# Fitting a minibinder to a bacterial carboxypeptidase regulatory-like domain-containing protein

The chemical problem at this site is its mixed surface. Prolines and aromatic rings lie among acidic side chains, next to an exposed strand edge, so a binder has to cover nonpolar atoms without leaving polar ones unpaired. The target is a bacterial carboxypeptidase regulatory-like domain-containing protein, possibly just one domain of it, and the binder is a 94-residue minibinder.

Target sequence: MTFAEDEPEWDEEAADAMVGAVVLIGITVRRAEGDEQTQMHGVIQSADPHNGVEIILSGQREGETYRLPPDLGAFEPAAPGEYRLRSTGEVVVDPDFVTSWTVEAPPN

Starting binder: NEEDEDEGGLGDLFVRVVVPDTADLEAVQRLLKSIIRRVDKRPNPLIVSRVVRRGGYWHIIYYIYEATRRVGTRIRERLLEEGFTEEQIYIKPL

Predicted complex (target, then binder):
């Protein structure tokens, strides 16, 4: 097996099981002048291979839709506990997943 | 643009580049971002990335939203020109 051929097939059962789960989202916005970090949390509304993972945000951004790529492996089970989101000060208790991504900002 | 009602699932591009985990990750990421930006000249492309360390390798992954298949072909060509091998590159439309 080569890495170029390692294409995981979409796991529909895993995707369905994620719907309704609470997720912590860490975003690094990579810019020429430096990185900016943002945290948010919400509930996974849907997951499909074309539209990705759709999250309805909670807390300060309640009601906003946030969409992440269709990459189920990026969602890691979270250890039980209280998680404080530094960018908002919010505390999330016993989230189901943590996911971290980088947004590549265009040059200024 | 009314034909853009079909943007669901069209034009999104998956790019994965694999390098040994002993490589300078930041240097490789800078090179990859430079290549993508030279190929995809849209003013504000949405590009989301992640890196996975697995099996002695960095897997550097980009999701380039609304990119055409032509962008993918050009990225592959530039990566090969930089010395990456075919086995290091995986690009597909989503």

No affinity measurements back these comparisons; both the structures and the outcomes are predictions. Each round makes substitutions in the parent sequence, meaning the best binder so far, and is judged against it.

## Round 1: aspartate 12 to tryptophan

With tryptophan at position 12, predicted binding is stronger than for the parent sequence. The aspartate, on the binder's first strand, only grazes target His50. Tryptophan hydrogen bonds to the backbone of target Asn51 and lies against Asn51, Arg67, Leu68, Pro69 and Pro70. Binder Gly9, Tyr57 and Tyr65 also pick up contacts.

The indole probably suits this patch because it combines a broad nonpolar face with a hydrogen bond donor. The substitution is carried forward.

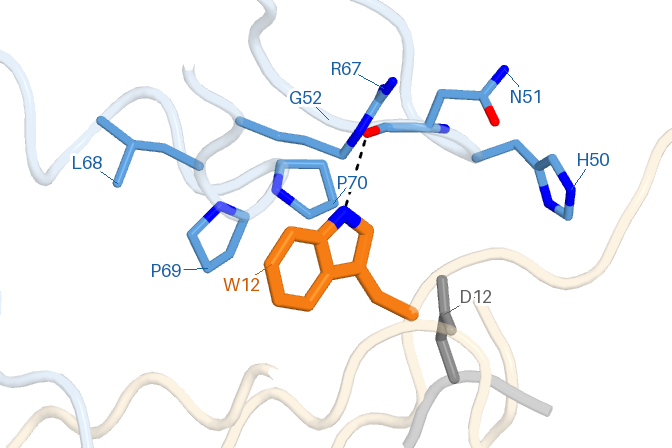
Aspartate 12 (old side chain, gray) to tryptophan (new, orange), with target residues including His50, Asn51 and Arg67 through Pro70 in blue. These views use one predicted model apiece and draw its polar contacts as dashes; some don't hold up in repeat predictions, and the text doesn't count them.

## Round 2: lysine 92 to arginine

Carrying arginine at 92, the design is predicted to bind no differently from the parent sequence. The lysine, on the binder's fourth strand, forms a salt bridge with target Glu7. Arginine stays against that glutamate without the bridge, which suggests that this particular pairing adds little. Lysine stays.

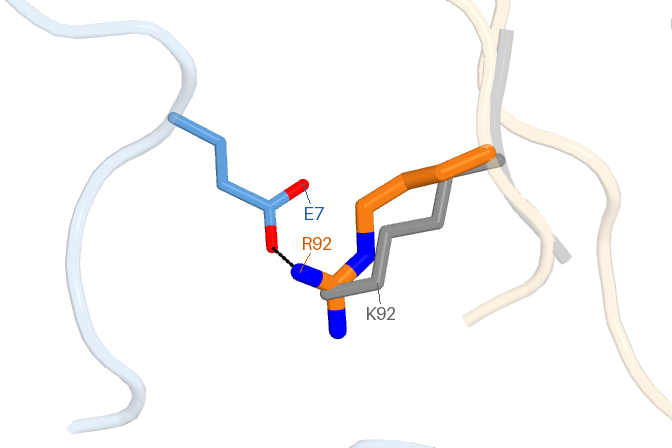
Lysine 92 to arginine, beside target Glu7.

## Round 3: isoleucine 47 to asparagine and arginine 50 to isoleucine

For the binder carrying both second-strand substitutions, modelled association is strongly disfavored relative to the parent sequence. Asn47 preserves the isoleucine's backbone hydrogen bond and packing with target Glu104. Ile50 still touches target Trp101 but gives up the arginine's salt bridge to Asp71 and its contact with Ala74. Hydrogen bonds elsewhere also shift.

The lost charge pair is a plausible cause, although asparagine is also a poorer strand former than isoleucine. The effects cannot be separated, and neither substitution is kept.

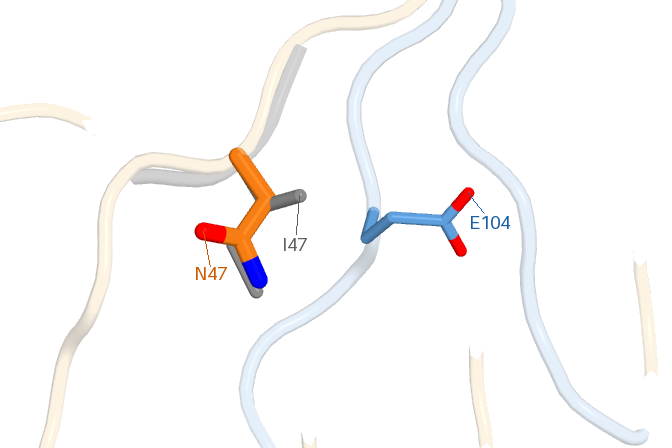
Isoleucine 47 to asparagine, beside target Glu104.

## Round 4: tryptophan 12 to leucine and tyrosine 65 to tryptophan

With this pair in place, computed binding is about the same as for the parent sequence. Leu12 reaches only target Pro70 and loses the hydrogen bond to Asn51. On the binder's third strand, Trp65 trades the tyrosine's hydrogen bond to target Arg67 for wider packing over Asn51, Arg67, Leu68 and Pro69.

The new indole covers much of what the old one vacates, so the changes may offset each other. The parent sequence stands.

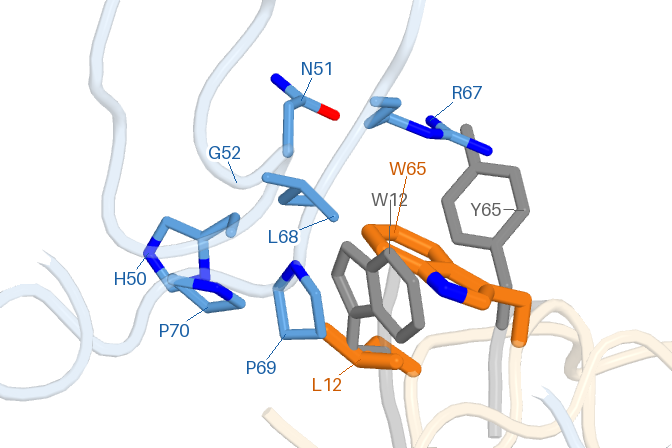
Tryptophan 12 to leucine and tyrosine 65 to tryptophan, with target His50 through Gly52 and Arg67 through Pro70.

## Round 5: leucine 10 to aspartate and tyrosine 90 to serine

Carrying these substitutions, the design is expected to be a stronger binder than the parent sequence. Leu10, in a binder loop, hardly meets target His50, whereas aspartate rests against it and forms a hydrogen bond. On the fourth strand, Ser90 hydrogen bonds to target Glu7 as the tyrosine does. Binder Val48 gains contact with target Val103, while binder Gly9 and Ser49 lose hydrogen bonds to target His50 and Glu104, respectively.

A polar partner for the histidine is an appealing explanation, but the smaller residue at 90 may also contribute. Both are carried forward.

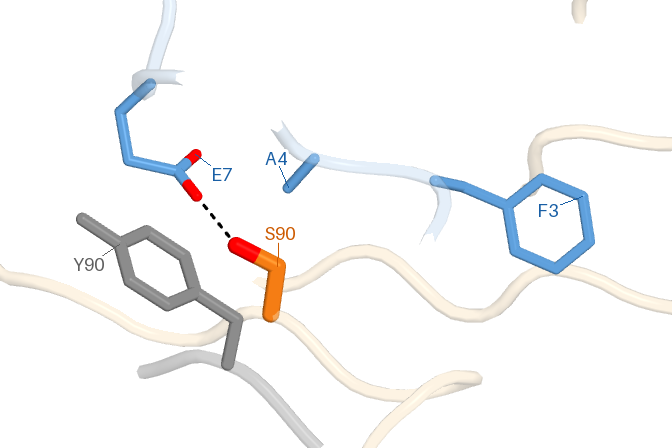
Tyrosine 90 to serine, with target Phe3, Ala4 and Glu7.

## Round 6: aspartate 10 to asparagine and serine 90 to alanine

For this variant, predicted association is on par with the parent sequence. Asn10 keeps the hydrogen bond and packing with target His50, so a negative charge seems unnecessary there. Ala90 has no hydroxyl to offer target Glu7 and makes no lasting contact, apparently at little cost. Neither is adopted.

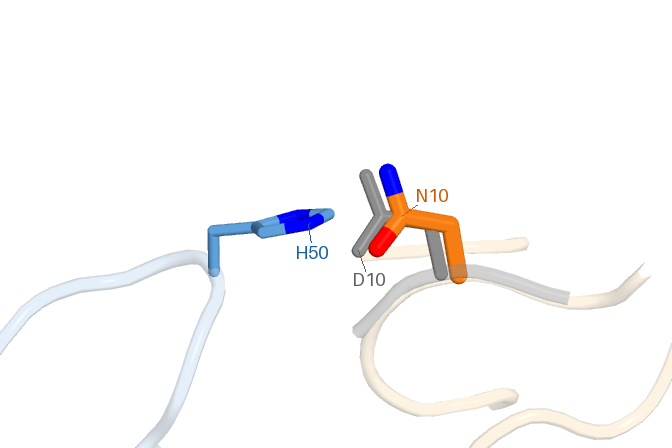
Aspartate 10 to asparagine, beside target His50.

## Round 7: tyrosine 65 to glutamine and leucine 94 to histidine

With both in place, modelled binding roughly matches the parent sequence. Gln65 largely gives up the tyrosine's contact with target Arg67, and binder Trp12 loses touch with that arginine too. At the binder's C-terminus, His94 retains the leucine's contacts with target His50 and Pro70 and adds hydrogen bonds to Glu7 and the Pro49 backbone.

Gains may balance losses, or these hydrogen bonds may be worth little in competition with water. The parent sequence is unchanged.

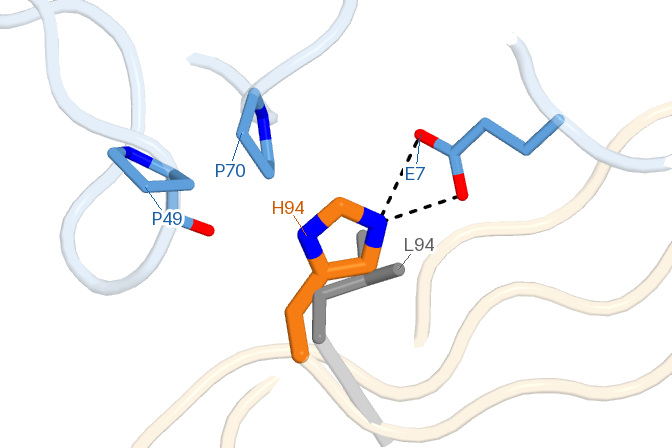
Leucine 94 to histidine, with target Glu7, Pro49 and Pro70.

## Round 8: glutamine 29 to phenylalanine and arginine 50 to leucine

Carrying this pair, the design is predicted to be a weaker binder than the parent sequence. Phe29, on the binder's second helix, settles against target Arg30, which the glutamine only brushes. Leu50 keeps contact with target Trp101 but loses Ala74 and the salt bridge to Asp71.

As in round 3, a nonpolar replacement for binder Arg50 accompanies a setback. That points to the salt bridge, though neither round isolates it. Both substitutions are dropped.

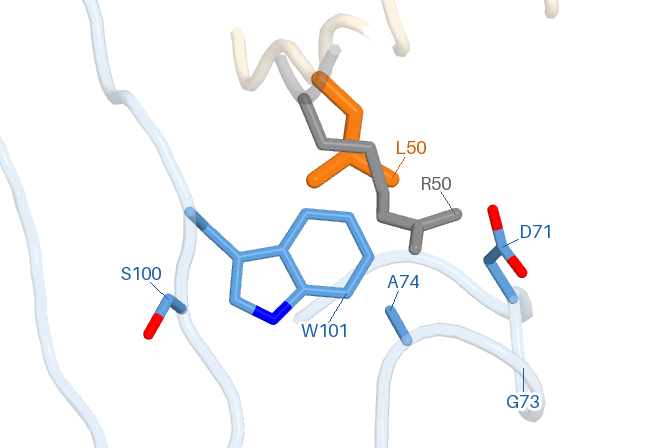
Arginine 50 to leucine, with target Asp71, Gly73, Ala74, Ser100 and Trp101.

## Round 9: proline 45 to leucine

For the binder carrying leucine at 45, computed association is disfavored relative to the parent sequence. Neither residue at this loop position contacts the target consistently. Nearby, binder Ser49 regains its hydrogen bond to target Glu104, and binder Val48 slips off target Val103.

These contacts do not explain the result. Proline may help shape the loop leading into the second strand, and it stays.

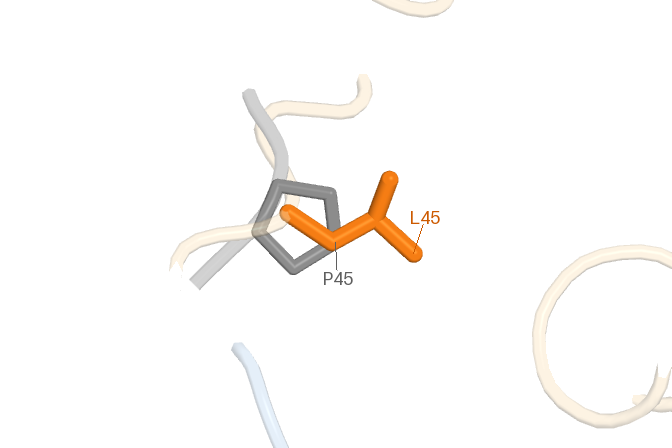
Proline 45 to leucine, with no target residue near enough to draw.

## Round 10: asparagine 44 to arginine and serine 90 to histidine

With these in place, predicted binding is weaker than for the parent sequence. Binder loop position 44 only skims target Pro106 with either side chain. His90 loses the serine's hydrogen bond to target Glu7 and scarcely reaches Phe3.

Alanine forfeits that bond without penalty in round 6, so its loss is an unlikely explanation. Histidine may fit poorly, or arginine may disturb the loop. Neither is kept.

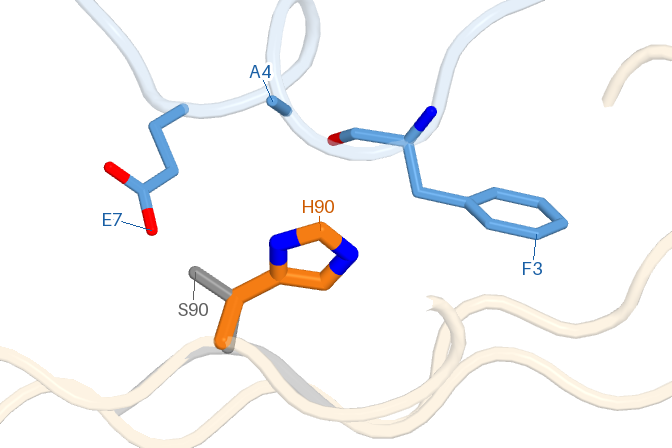
Serine 90 to histidine, with target Phe3, Ala4 and Glu7.

## Round 11: lysine 33 to isoleucine and serine 49 to glutamine

Carrying both, the design is expected to bind much like the parent sequence. Ile33, on the second helix, still leans on target Glu104 but cannot form the lysine's salt bridge. Gln49 maintains the serine's backbone pairing with target Thr102 and adds packing against it.

Either the bridge matters little or the new packing compensates. The parent sequence is retained.

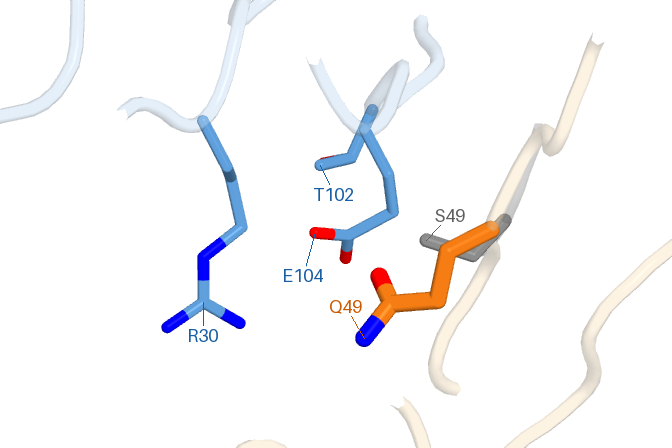
Serine 49 to glutamine, with target Arg30, Thr102 and Glu104.

## Round 12: serine 90 to alanine

For the binder carrying this substitution alone, modelled association is level with the parent sequence. The hydrogen bond to target Glu7 disappears, leaving only a glancing contact. With no second substitution to confuse matters, this suggests that the serine's hydroxyl is dispensable. Alanine offers no advantage, so serine remains.

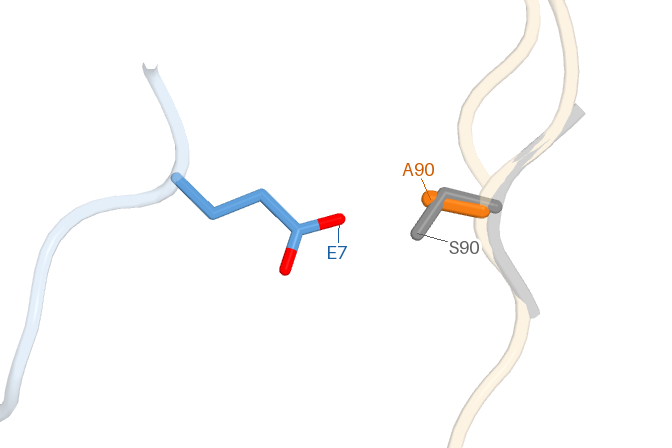
Serine 90 to alanine, beside target Glu7.

## Round 13: valine 48 to isoleucine

With isoleucine at 48, predicted binding is about the same as for the parent sequence. The valine, on the second strand, already sits against target Pro69, Trp101 and Val103, and isoleucine extends this to Leu68. Both are branched, nonpolar strand formers, and valine probably covers the patch well enough. It stays.

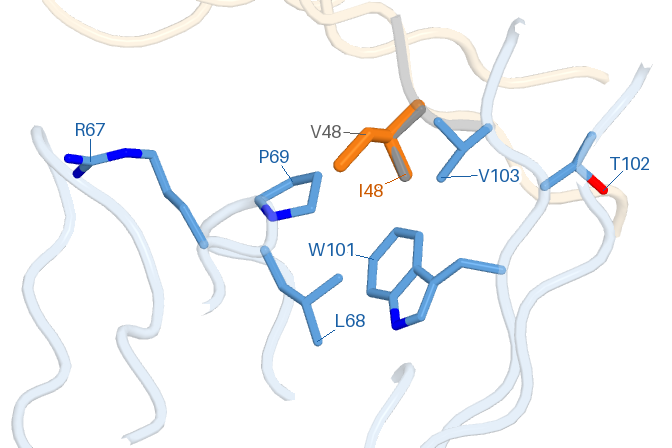
Valine 48 to isoleucine, with target Arg67 through Pro69 and Trp101 through Val103.

## Round 14: arginine 37 to valine and leucine 94 to methionine

Carrying these substitutions, the design is computed to be a stronger binder than the parent sequence. Val37, on the second helix, keeps contact with target Pro107 but loses the arginine's hydrogen bond to the Ala105 backbone. Met94 stays on target Pro70 without the leucine's backbone hydrogen bond to His50.

The gains appear elsewhere: binder Asp10 adds a backbone hydrogen bond to target His50, binder Ser49 bonds to target Glu104, and binder Tyr63 meets target Pro70. The interface may settle better as a whole, though neither substitution can take the credit alone. Both are carried forward.

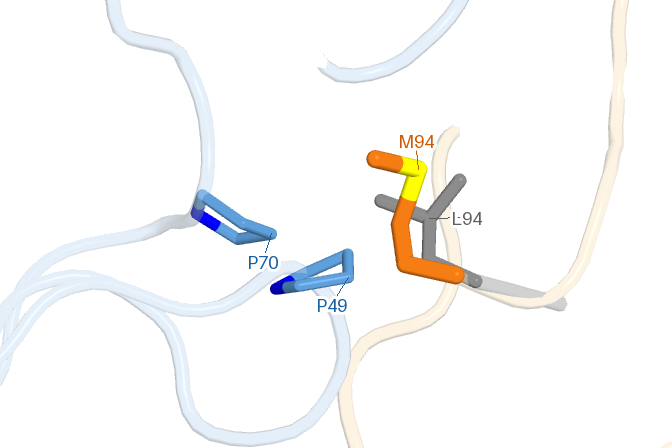
Leucine 94 to methionine, with target Pro49 and Pro70.

## Round 15: tyrosine 57 to phenylalanine and tyrosine 65 to phenylalanine

For the binder carrying both phenylalanines, predicted association is on par with the parent sequence. On the third strand, Phe57 keeps target Phe3 but loses Met1, and Phe65 rests on target Arg67 without the hydrogen bond. Binder Phe14 and Lys92 gain contacts with target Pro8. The rings seem sufficient without their hydroxyls, but the pair is not adopted.

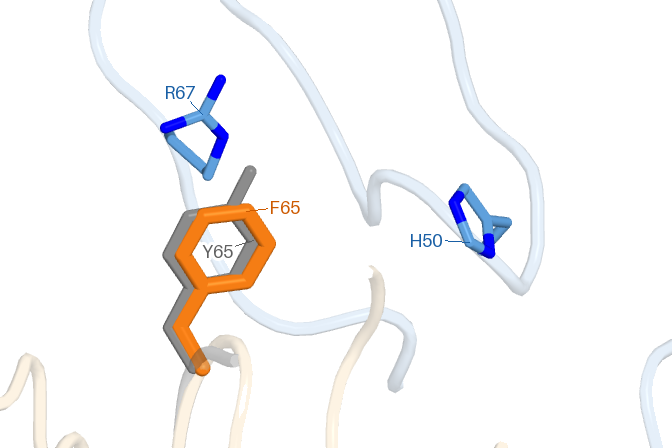
Tyrosine 65 to phenylalanine, with target His50 and Arg67.

## Round 16: tyrosine 63 to asparagine

With asparagine at 63, predicted binding is far weaker than for the parent sequence. The tyrosine, on the third strand, spans target Pro69, Pro70, Asp71 and Trp101 and hydrogen bonds to Asp71. The variant cannot be placed reliably on the target, so its contacts are unknown.

A small amide probably cannot replace a ring seated among prolines and a tryptophan. Tyrosine stays.

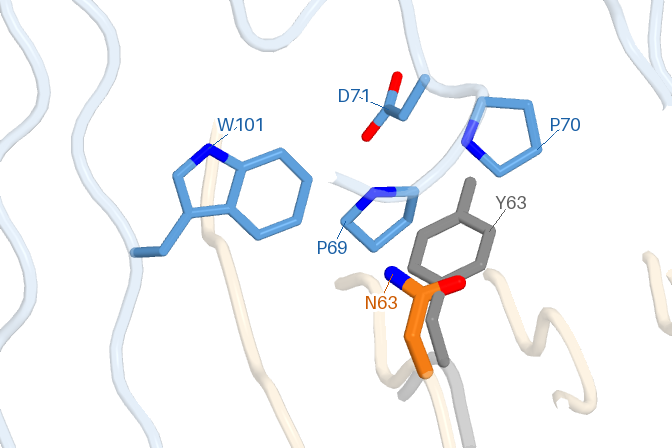
Tyrosine 63 to asparagine, with target Pro69, Pro70, Asp71 and Trp101.

## Round 17: glutamine 29 to isoleucine

Carrying isoleucine at 29, the design is expected to bind no differently from the parent sequence. Both side chains make only marginal contact with target Arg30, which fits a position at the rim of the interface. Contacts elsewhere shuffle around target Glu7, Pro8 and Glu104 without evident net effect. Glutamine remains.

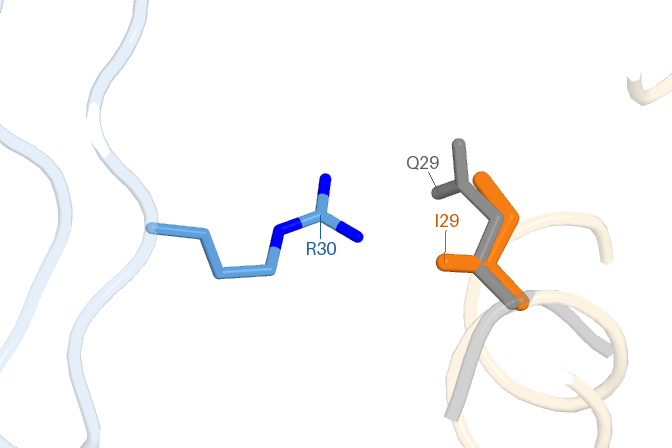
Glutamine 29 to isoleucine, beside target Arg30.

## The resulting binder

The best design overall comes from round 14. It combines leucine 10 to aspartate, aspartate 12 to tryptophan, arginine 37 to valine, tyrosine 90 to serine and leucine 94 to methionine. Its predicted binding is far stronger than the starting binder's, and its interface is modelled with confidence.

Final sequence: NEEDEDEGGDGWLFVRVVVPDTADLEAVQRLLKSIIVRVDKRPNPLIVSRVVRRGGYWHIIYYIYEATRRVGTRIRERLLEEGFTEEQISIKPM

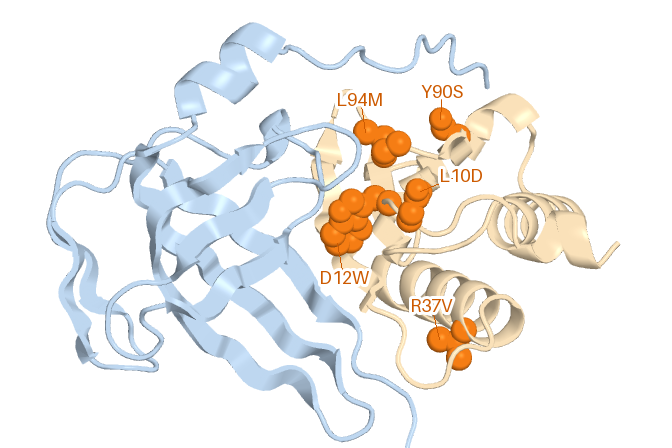
The whole final complex, with the target pale blue, the binder pale orange and side chains that differ from the start as orange spheres.

## What this target wants from a binder

The predictions favor aromatic cover around target Pro69 and Pro70. Binder Tyr63 and Trp12 have the clearest support, each supplying a broad ring and a hydrogen bond, although tryptophan at 65 may stand in for the latter. They also favor arginine at binder position 50, facing target Asp71. Binder residues 47 and 49 pair through their backbones with target Glu104 and Thr102, with either valine or isoleucine between them.

Around that core, the favored binders offer target His50 an aspartate or asparagine at position 10, carry serine or alanine at 90, and combine Val37 with Met94. Binder positions 29, 33, 49, 57, 65 and 92 appear more tolerant, though several are varied only in pairs.

The predictions argue against a small polar residue at binder position 63, aliphatic replacements for Arg50, and leucine in place of Pro45, even though that proline makes no lasting contact with the target. Asn47, Arg44 and His90 in the binder also deserve caution, since each appears only in a pair predicted to weaken binding.